Shaping a minibinder against a poly(A) polymerase

A methionine sits on a helix of the target, a poly(A) polymerase sequence from Lachnospiraceae, with a flexible, oily side chain that a partner can pack around. We follow a 78-residue minibinder as a script mutates it against this surface. The structures and outcomes are all computed, so a ranking reflects predicted binding, never a measurement.

Target sequence: MKVREIENPIKFFSIVDRCQGDVELVSGVGDCINLKSKVTQMYTLVNVFRCGYVRELELSVPNPSDRELIDRSL

Starting binder: NSSLSNEEIFRMSLRMFRRMLIEIRRGARRRGREFSDENKEFLVDLFLEAFEEMYPFLPDEQKRRMARELERLIEEIL

Predicted complex (target, then binder):
Amino acid sequence: MKVREIENPIKFFSIVDRCQGDVELVSGVGDCINLKSKVTQMYTLVNVFRCGYVRELELSVPNPSDRELIDRSL
Amino acid sequence: NSSLSNEEIFRMSLRMFRRMLIEIRRGARRRGREFSDENKEFLVDLFLEAFEEMYPFLPDEQKRRMARELERLIEEIL
Repeated sequence: MKVREIENPIKFFSIVDRCQGDVELVSGVGDCINLKSKVTQMYTLVNVFRCGYVRELELSVPNPSDRELIDRSL
Repeated sequence: NSSLSNEEIFRMSLRMFRRMLIEIRRGARRRGREFSDENKEFLVDLFLEAFEEMYPFLPDEQKRRMARELERLIEEIL
């Protein structure tokens, strides 16, 4: 699923924490980064959100209820 | 045969967290964003939990100490 116009990265990760299943960041080369690990969240916050804003992220979210949570919260 | 002591791990981690917080501040300043108390609390919890994931063998005293240092550091930088 695609999530667009992320202006608050802290809110984004707080929503990921509320997900019950995996939430993976899909890179442009197909690699997946699991955002349920705190080390990975810390790395992503610093390196992907360096400008404090992300226009678009591609996420792999297998749990349908988690997809709905993300859609209504972002 | 050299290994890092618990104190060396602690100090290295704190230096790394400082650099990361400076980058987070830079990104927020580009967007004209301030950090609420809730935002700061989230960041303390995130960095502390990441520290615990990286070094699960460290004594609880060091984890409690890191929590205090992260609170100070986040207030200083953000």

The methionine is target M42. The binder's first helix lays F17, M20 and I24 over the target's M42, L45 and V46. A loop carrying binder R33 and F35 leads into the second helix, which runs from target I10 to target K38 and V39. Mutations always refer to the binder. Each mutant is made from, and compared with, the baseline, meaning the best design so far.

The mutant F17M ranks about level with the starting design. The phenylalanine rests against target M42, whereas the methionine finds no lasting partner. That first-helix contact appears dispensable, and the baseline stays.

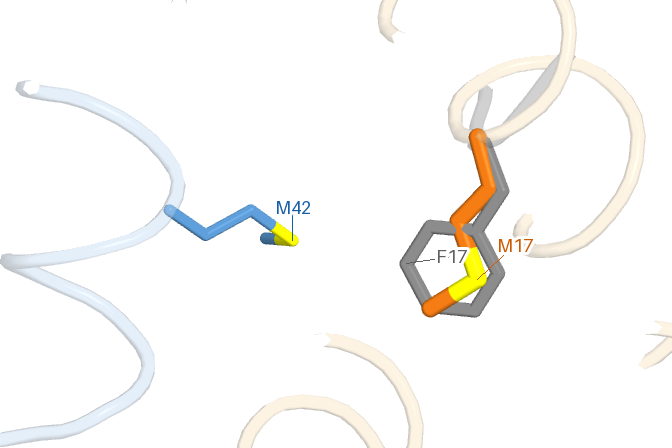
F17M near target M42, with the old side chain gray, the new one orange and target residues blue. The close-ups each come from a single predicted structure, whose polar contacts are dashed; only those that persist from model to model count as bonds in the text.

Combining N39K, E49M and E53D sends the design far lower, and no reliable bound structure emerges. In the baseline, binder N39 meets target I10 and binder E49 lies against target K38. Binder E53 hydrogen-bonds to target S37 and to the backbone of target K38 and V39. Aspartate, one carbon shorter, may not reach these partners, while the other two mutations remove a negative charge and add a positive one. Their separate effects are unknown.

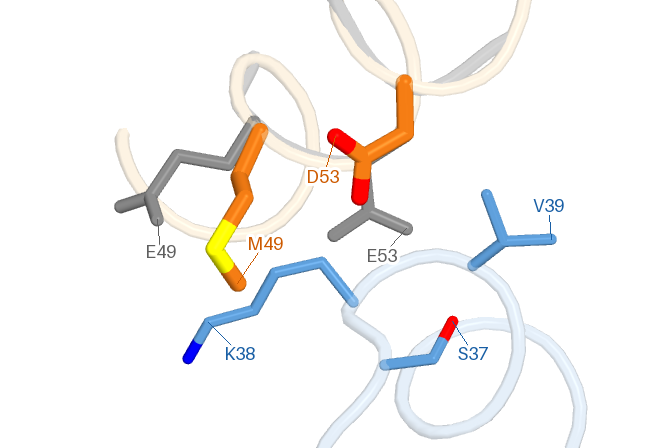
E53D and E49M by target S37, K38 and V39, with the mutant laid onto the baseline pose.

M16F, F42N and M54L together also rank far lower, leaving the binder's placement uncertain. Binder M16 and M54 only graze the target, but binder F42 covers target I10, F13 and S14. Replacing that broad ring with a small polar amide is the likeliest cost, although it is not tested alone.

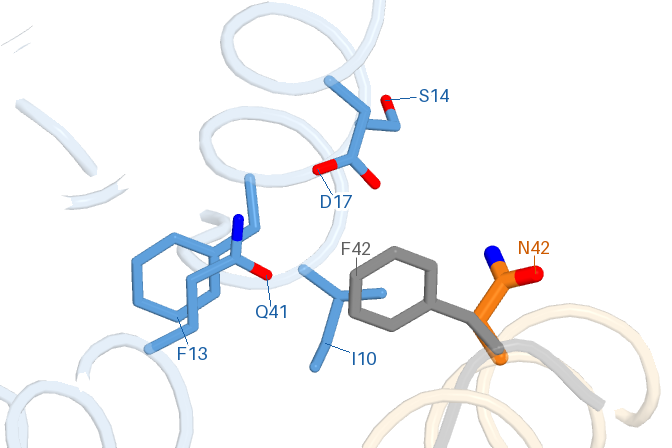
F42N among target I10, F13, S14, D17 and Q41.

With F17M, M20Y and L43N, the ranking is lower. At binder position 20, the methionine's contact with target M42 and V46 becomes a tyrosine's contact with V46 and R50. Binder N43 gives up the leucine's packing on target I10 and just brushes target L45. The whole binder shifts, bringing its I9 and F10 onto the target and pulling its I24 off target V46. Since F17M alone is neutral, suspicion falls on the other two.

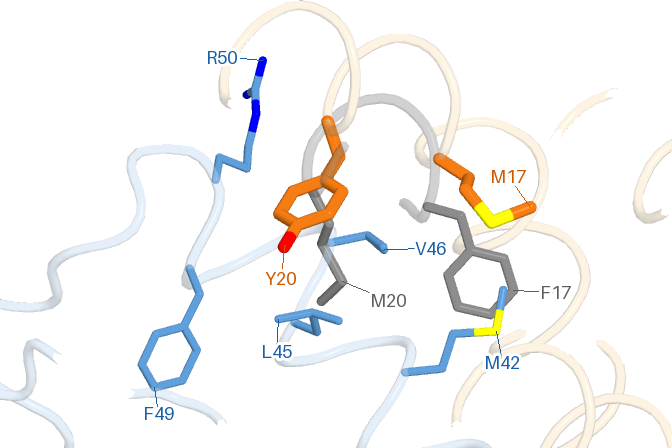
M20Y and F17M near target M42, V46 and R50, with the old binder laid onto the new pose.

A mutant carrying E23D, F35Y and F47N ranks far lower and has no dependable docked arrangement. The original binder residues touch target V46, I10 and M42, respectively. Both phenylalanines face hydrocarbon-rich side chains, so adding a hydroxyl to one and turning the other into an amide may bury polar groups without partners.

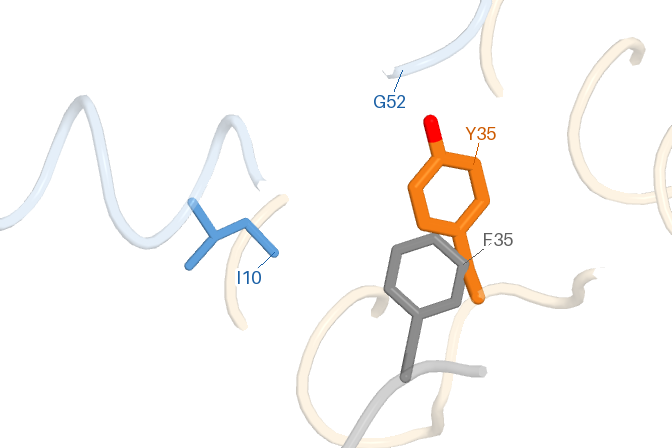
F35Y beside target I10 and G52.

F17W on its own ranks lower. Despite its size, the tryptophan hardly reaches target M42, on which the phenylalanine packs. Binder R30 also trades its hydrogen bond to the target R50 backbone for contact with target C51. As methionine is tolerated at position 17, the trouble is probably accommodating the larger ring.

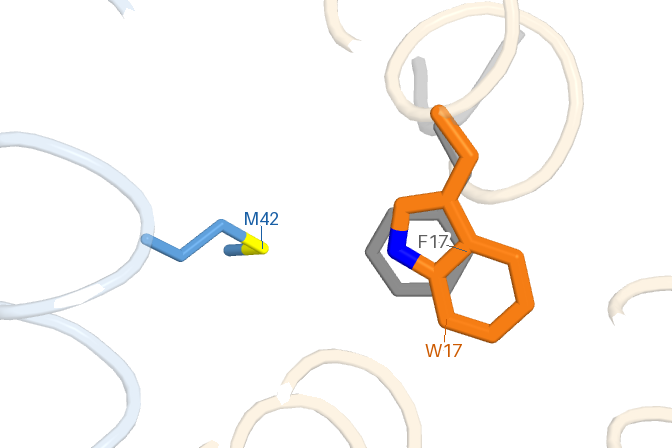
F17W next to target M42.

R33M, N39E and L46I give a design that ranks higher and becomes the baseline. In the binder's loop, R33 bonds to the backbone of target E7 and G52; its methionine replacement instead nestles against target N8, P9 and F49. On the second helix, binder E39 keeps the contact with target I10 and adds a hydrogen bond to target N8. Binder position 46 moves from target K38 and Q41 to M42, a natural partner for isoleucine.

Nearby, binder R30 and R31 gain hydrogen bonds to the backbone of target F49 and V48, respectively, and R31 packs against the F49 ring. Enclosing that ring is a plausible source of the gain, but the credit belongs to the set.

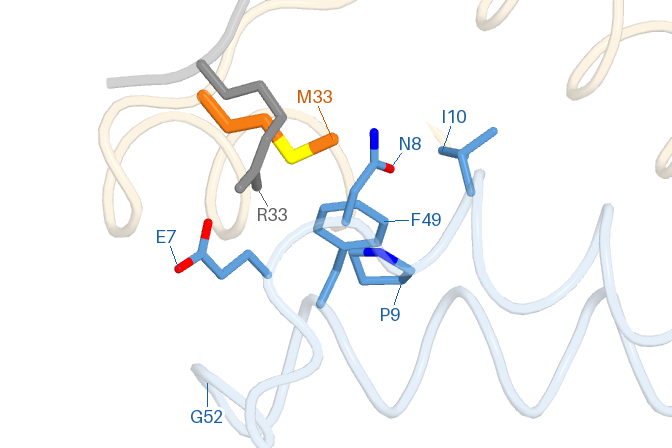
R33M among target E7, N8, P9, I10, F49 and G52.

L48A ranks higher again and is carried forward. Neither leucine nor alanine at this second-helix position keeps contact with the target. Elsewhere, binder F42 reaches target D17, and target L45 exchanges binder I24 for binder I46. The smaller side chain may let the helices settle differently, an indirect effect at most.

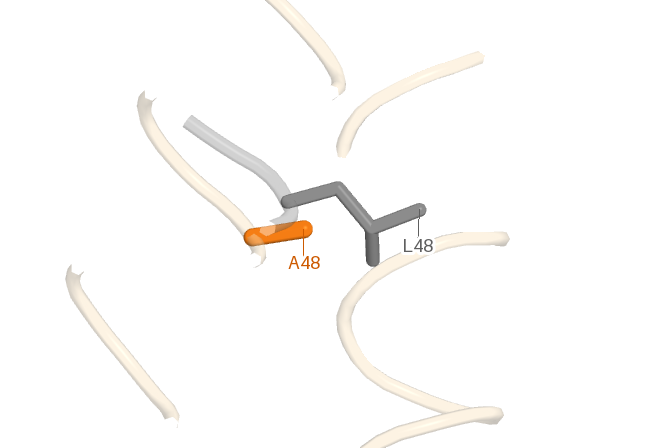
L48A, with no target residue close enough to draw.

L58A leaves the ranking essentially unchanged and is not kept. This loop position stays clear of the target with either side chain. Binder M33 loses its contact with target N8, apparently at little cost.

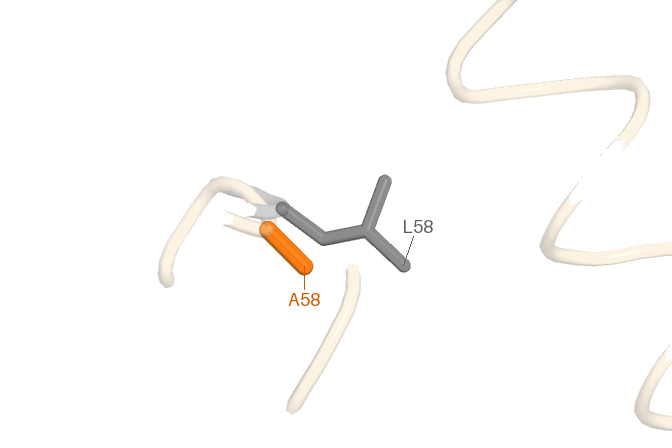
L58A, with no target residue near enough to show.

The combination E23P, F42Y and A50L ranks far lower, and the model cannot place it with confidence. Binder E23, now lying against target R50, sits in a helix that proline is likely to disrupt. Tyrosine adds a hydroxyl to the ring covering target I10, F13, S14 and D17. Binder A50 already touches target K38, V39 and M42 with just a methyl group, so leucine may not fit. Any of these could be responsible.

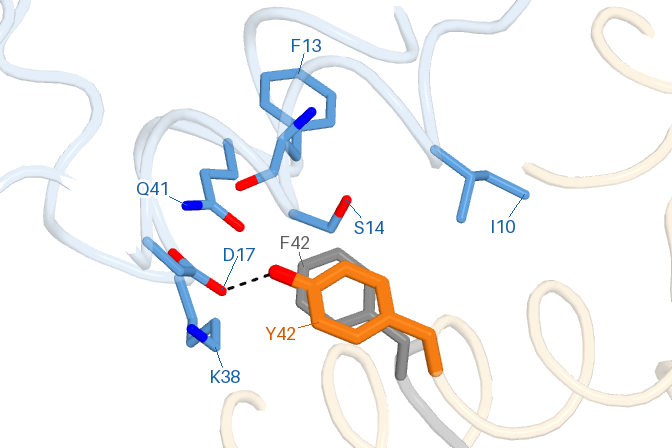
F42Y facing target I10, F13, S14 and D17.

M20F, R31M and M54F rank lower as a group. Binder F20 touches the same target residues as the methionine: M42, Y43 and V46. Binder F54 turns a glancing contact into packing on target V39, M42 and Y43. Binder M31 stays against target F49 but cannot make the arginine's hydrogen bond to the target V48 backbone, and binder I46 leaves target L45. The added aromatic surface may not repay those losses.

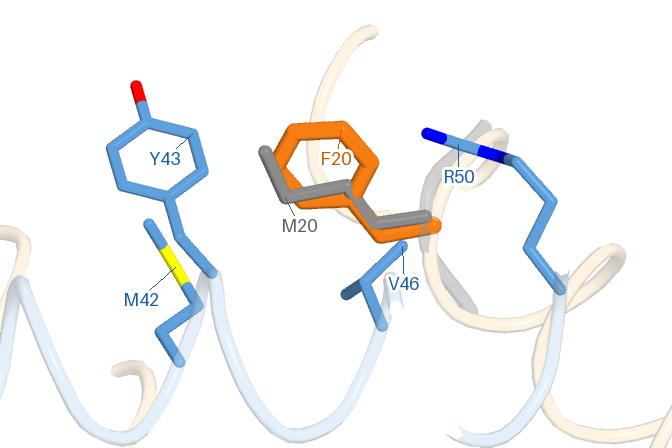
M20F over target M42, Y43 and V46.

With M20Y, I24Y and E53D, the design falls far lower. Binder Y20 bonds to the target L45 backbone and keeps target V46, but abandons M42 and Y43. Binder position 24 moves from target V46 and F49 to P9 and G52, and binder A28 loses F49 too. Binder D53 still touches target V39 but makes none of the glutamate's hydrogen bonds. The tyrosines seem to displace the first helix while the shorter acid loosens the second.

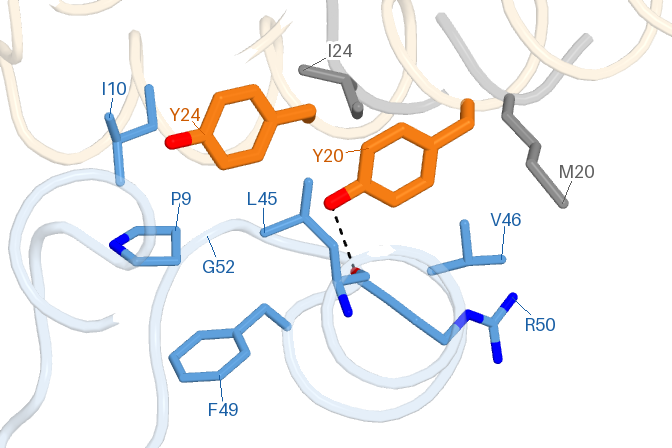
I24Y and M20Y near target P9, L45, V46, F49 and G52.

G27L, A50I and E53Y likewise rank far lower, with no convincing complex. Binder G27 skims target F49, and binder A50 sits close against target K38, V39 and M42, so both replacements add bulk where room looks scarce. Tyrosine also removes the carboxylate with which binder E53 holds target S37 and the neighbouring backbone.

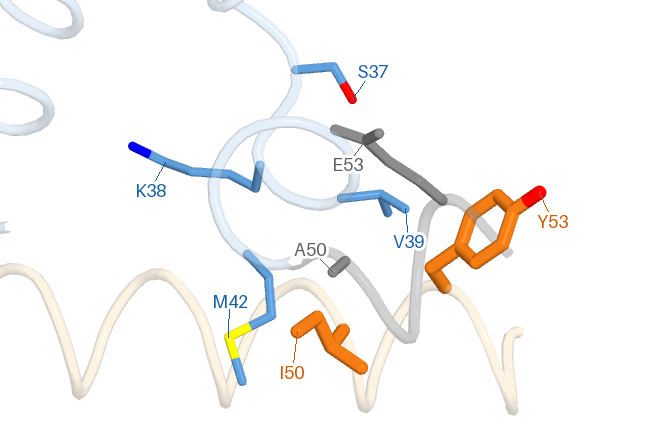
E53Y and A50I at target S37, K38, V39 and M42.

D45N makes no real difference to the ranking, so the baseline stands. Neither the acid nor the amide on this part of the second helix engages the target, and the charge seems unimportant.

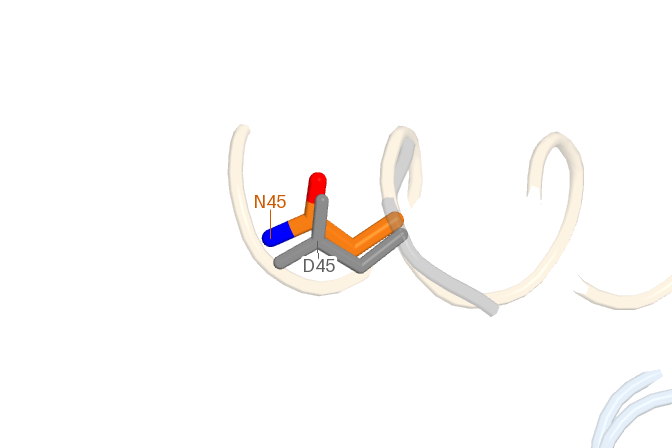
D45N, with no target residue within drawing range.

G27Q alone ranks far lower. The glutamine packs on target F49 and R50, where glycine only brushes F49. Yet binder A28 loses its contact with that ring, and binder R30 loses its backbone hydrogen bonds to both residues. Glycine probably lets the first helix approach closely, and a long side chain props it away, which also fits the earlier mutant containing G27L. A new contact can cost more than it brings.

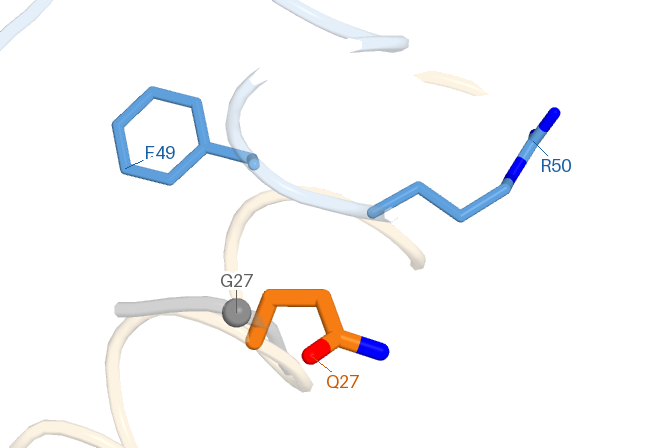
G27Q against target F49 and R50.

R30Y, R31P and F47W together rank far lower, and their position on the target is unresolved. The mutations remove the binder arginines that bond to the backbone of target V48, F49 and R50. Proline may also distort the end of the first helix, while tryptophan may crowd target M42, where binder F47 rests.

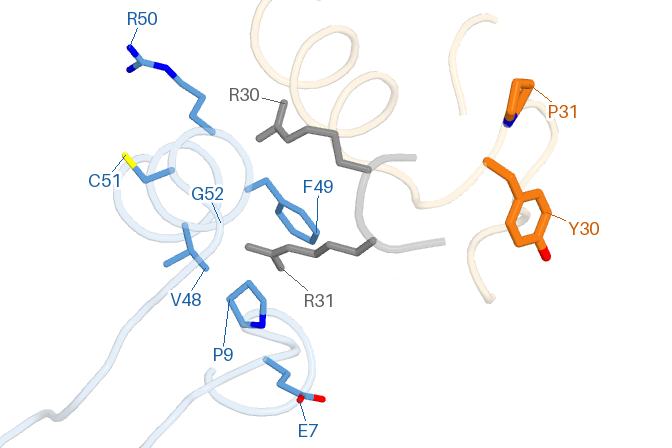
R31P and R30Y near target V48, F49 and R50, with the mutant laid onto the baseline pose.

M16E, F17M and L58A rank higher and form the new baseline. Binder M16 grazes target Y43, whereas the glutamate has no steady partner. Binder M17 this time keeps the phenylalanine's packing on target M42, and position 58 remains out of contact. F17M and L58A were each neutral alone, the former in an earlier background, which points to M16E or a combined effect. The contacts do not explain the gain.

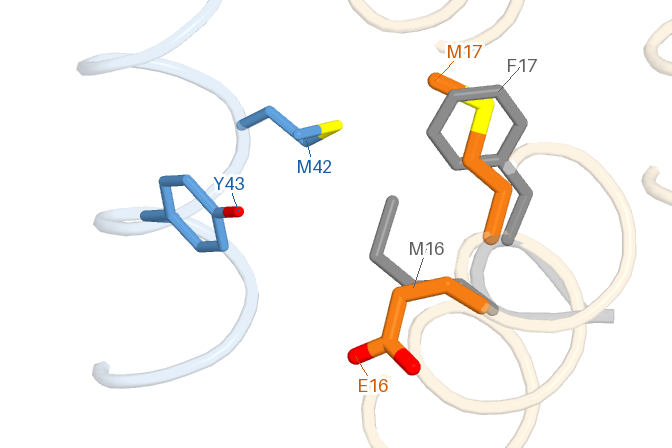
F17M and M16E beside target M42 and Y43.

R30K ranks about the same and is not adopted. The lysine loses the arginine's hydrogen bonds to the backbone of target F49 and R50 and finds nothing lasting in their place. Those bonds therefore seem to contribute little, and the penalty for G27Q more likely comes from crowding than from breaking them.

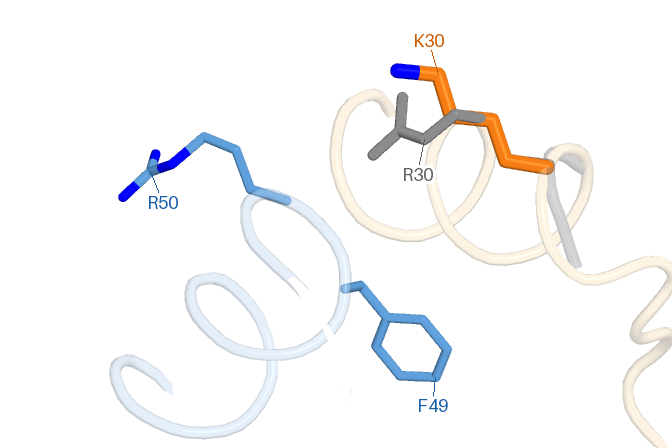
R30K near target F49 and R50.

The best design overall carries M16E, F17M, R33M, N39E, L46I, L48A and L58A. It ranks far higher than the start, and its predicted interface is confident.

Best design: NSSLSNEEIFRMSLREMRRMLIEIRRGARRRGMEFSDEEKEFLVDIFAEAFEEMYPFAPDEQKRRMARELERLIEEIL

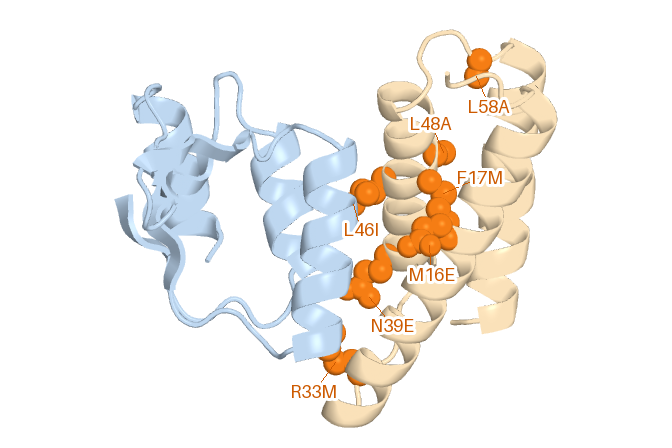
The final complex, with the target pale blue, the binder pale orange and side chains that differ from the start as orange spheres.

The predictions favor a binder that covers three nonpolar areas of this target. Target M42 and its neighbours take binder M17, M20, I46 and F47. Target F49 is enclosed by binder I24, A28, R31, M33 and F35, with glycine at 27 leaving room. Target I10 takes binder F35, F42 and L43. At the edges, the favored polar groups are glutamate at binder 53, reaching target S37 and the K38 and V39 backbone, glutamate at 39 for target N8, and arginine at 31 for the target V48 backbone. Binder position 30 accepts either arginine or lysine.

The clearest things to avoid, each shown by a single mutation, are glutamine at binder 27 and tryptophan at 17. With less certainty, because the changes come in groups, the predictions also disfavor enlarging binder A50, aromatic rings at 20 and 24, replacing E53, added polarity at 35, 42, 43 or 47, and proline in the first helix. Close fit appears to matter more here than added bulk.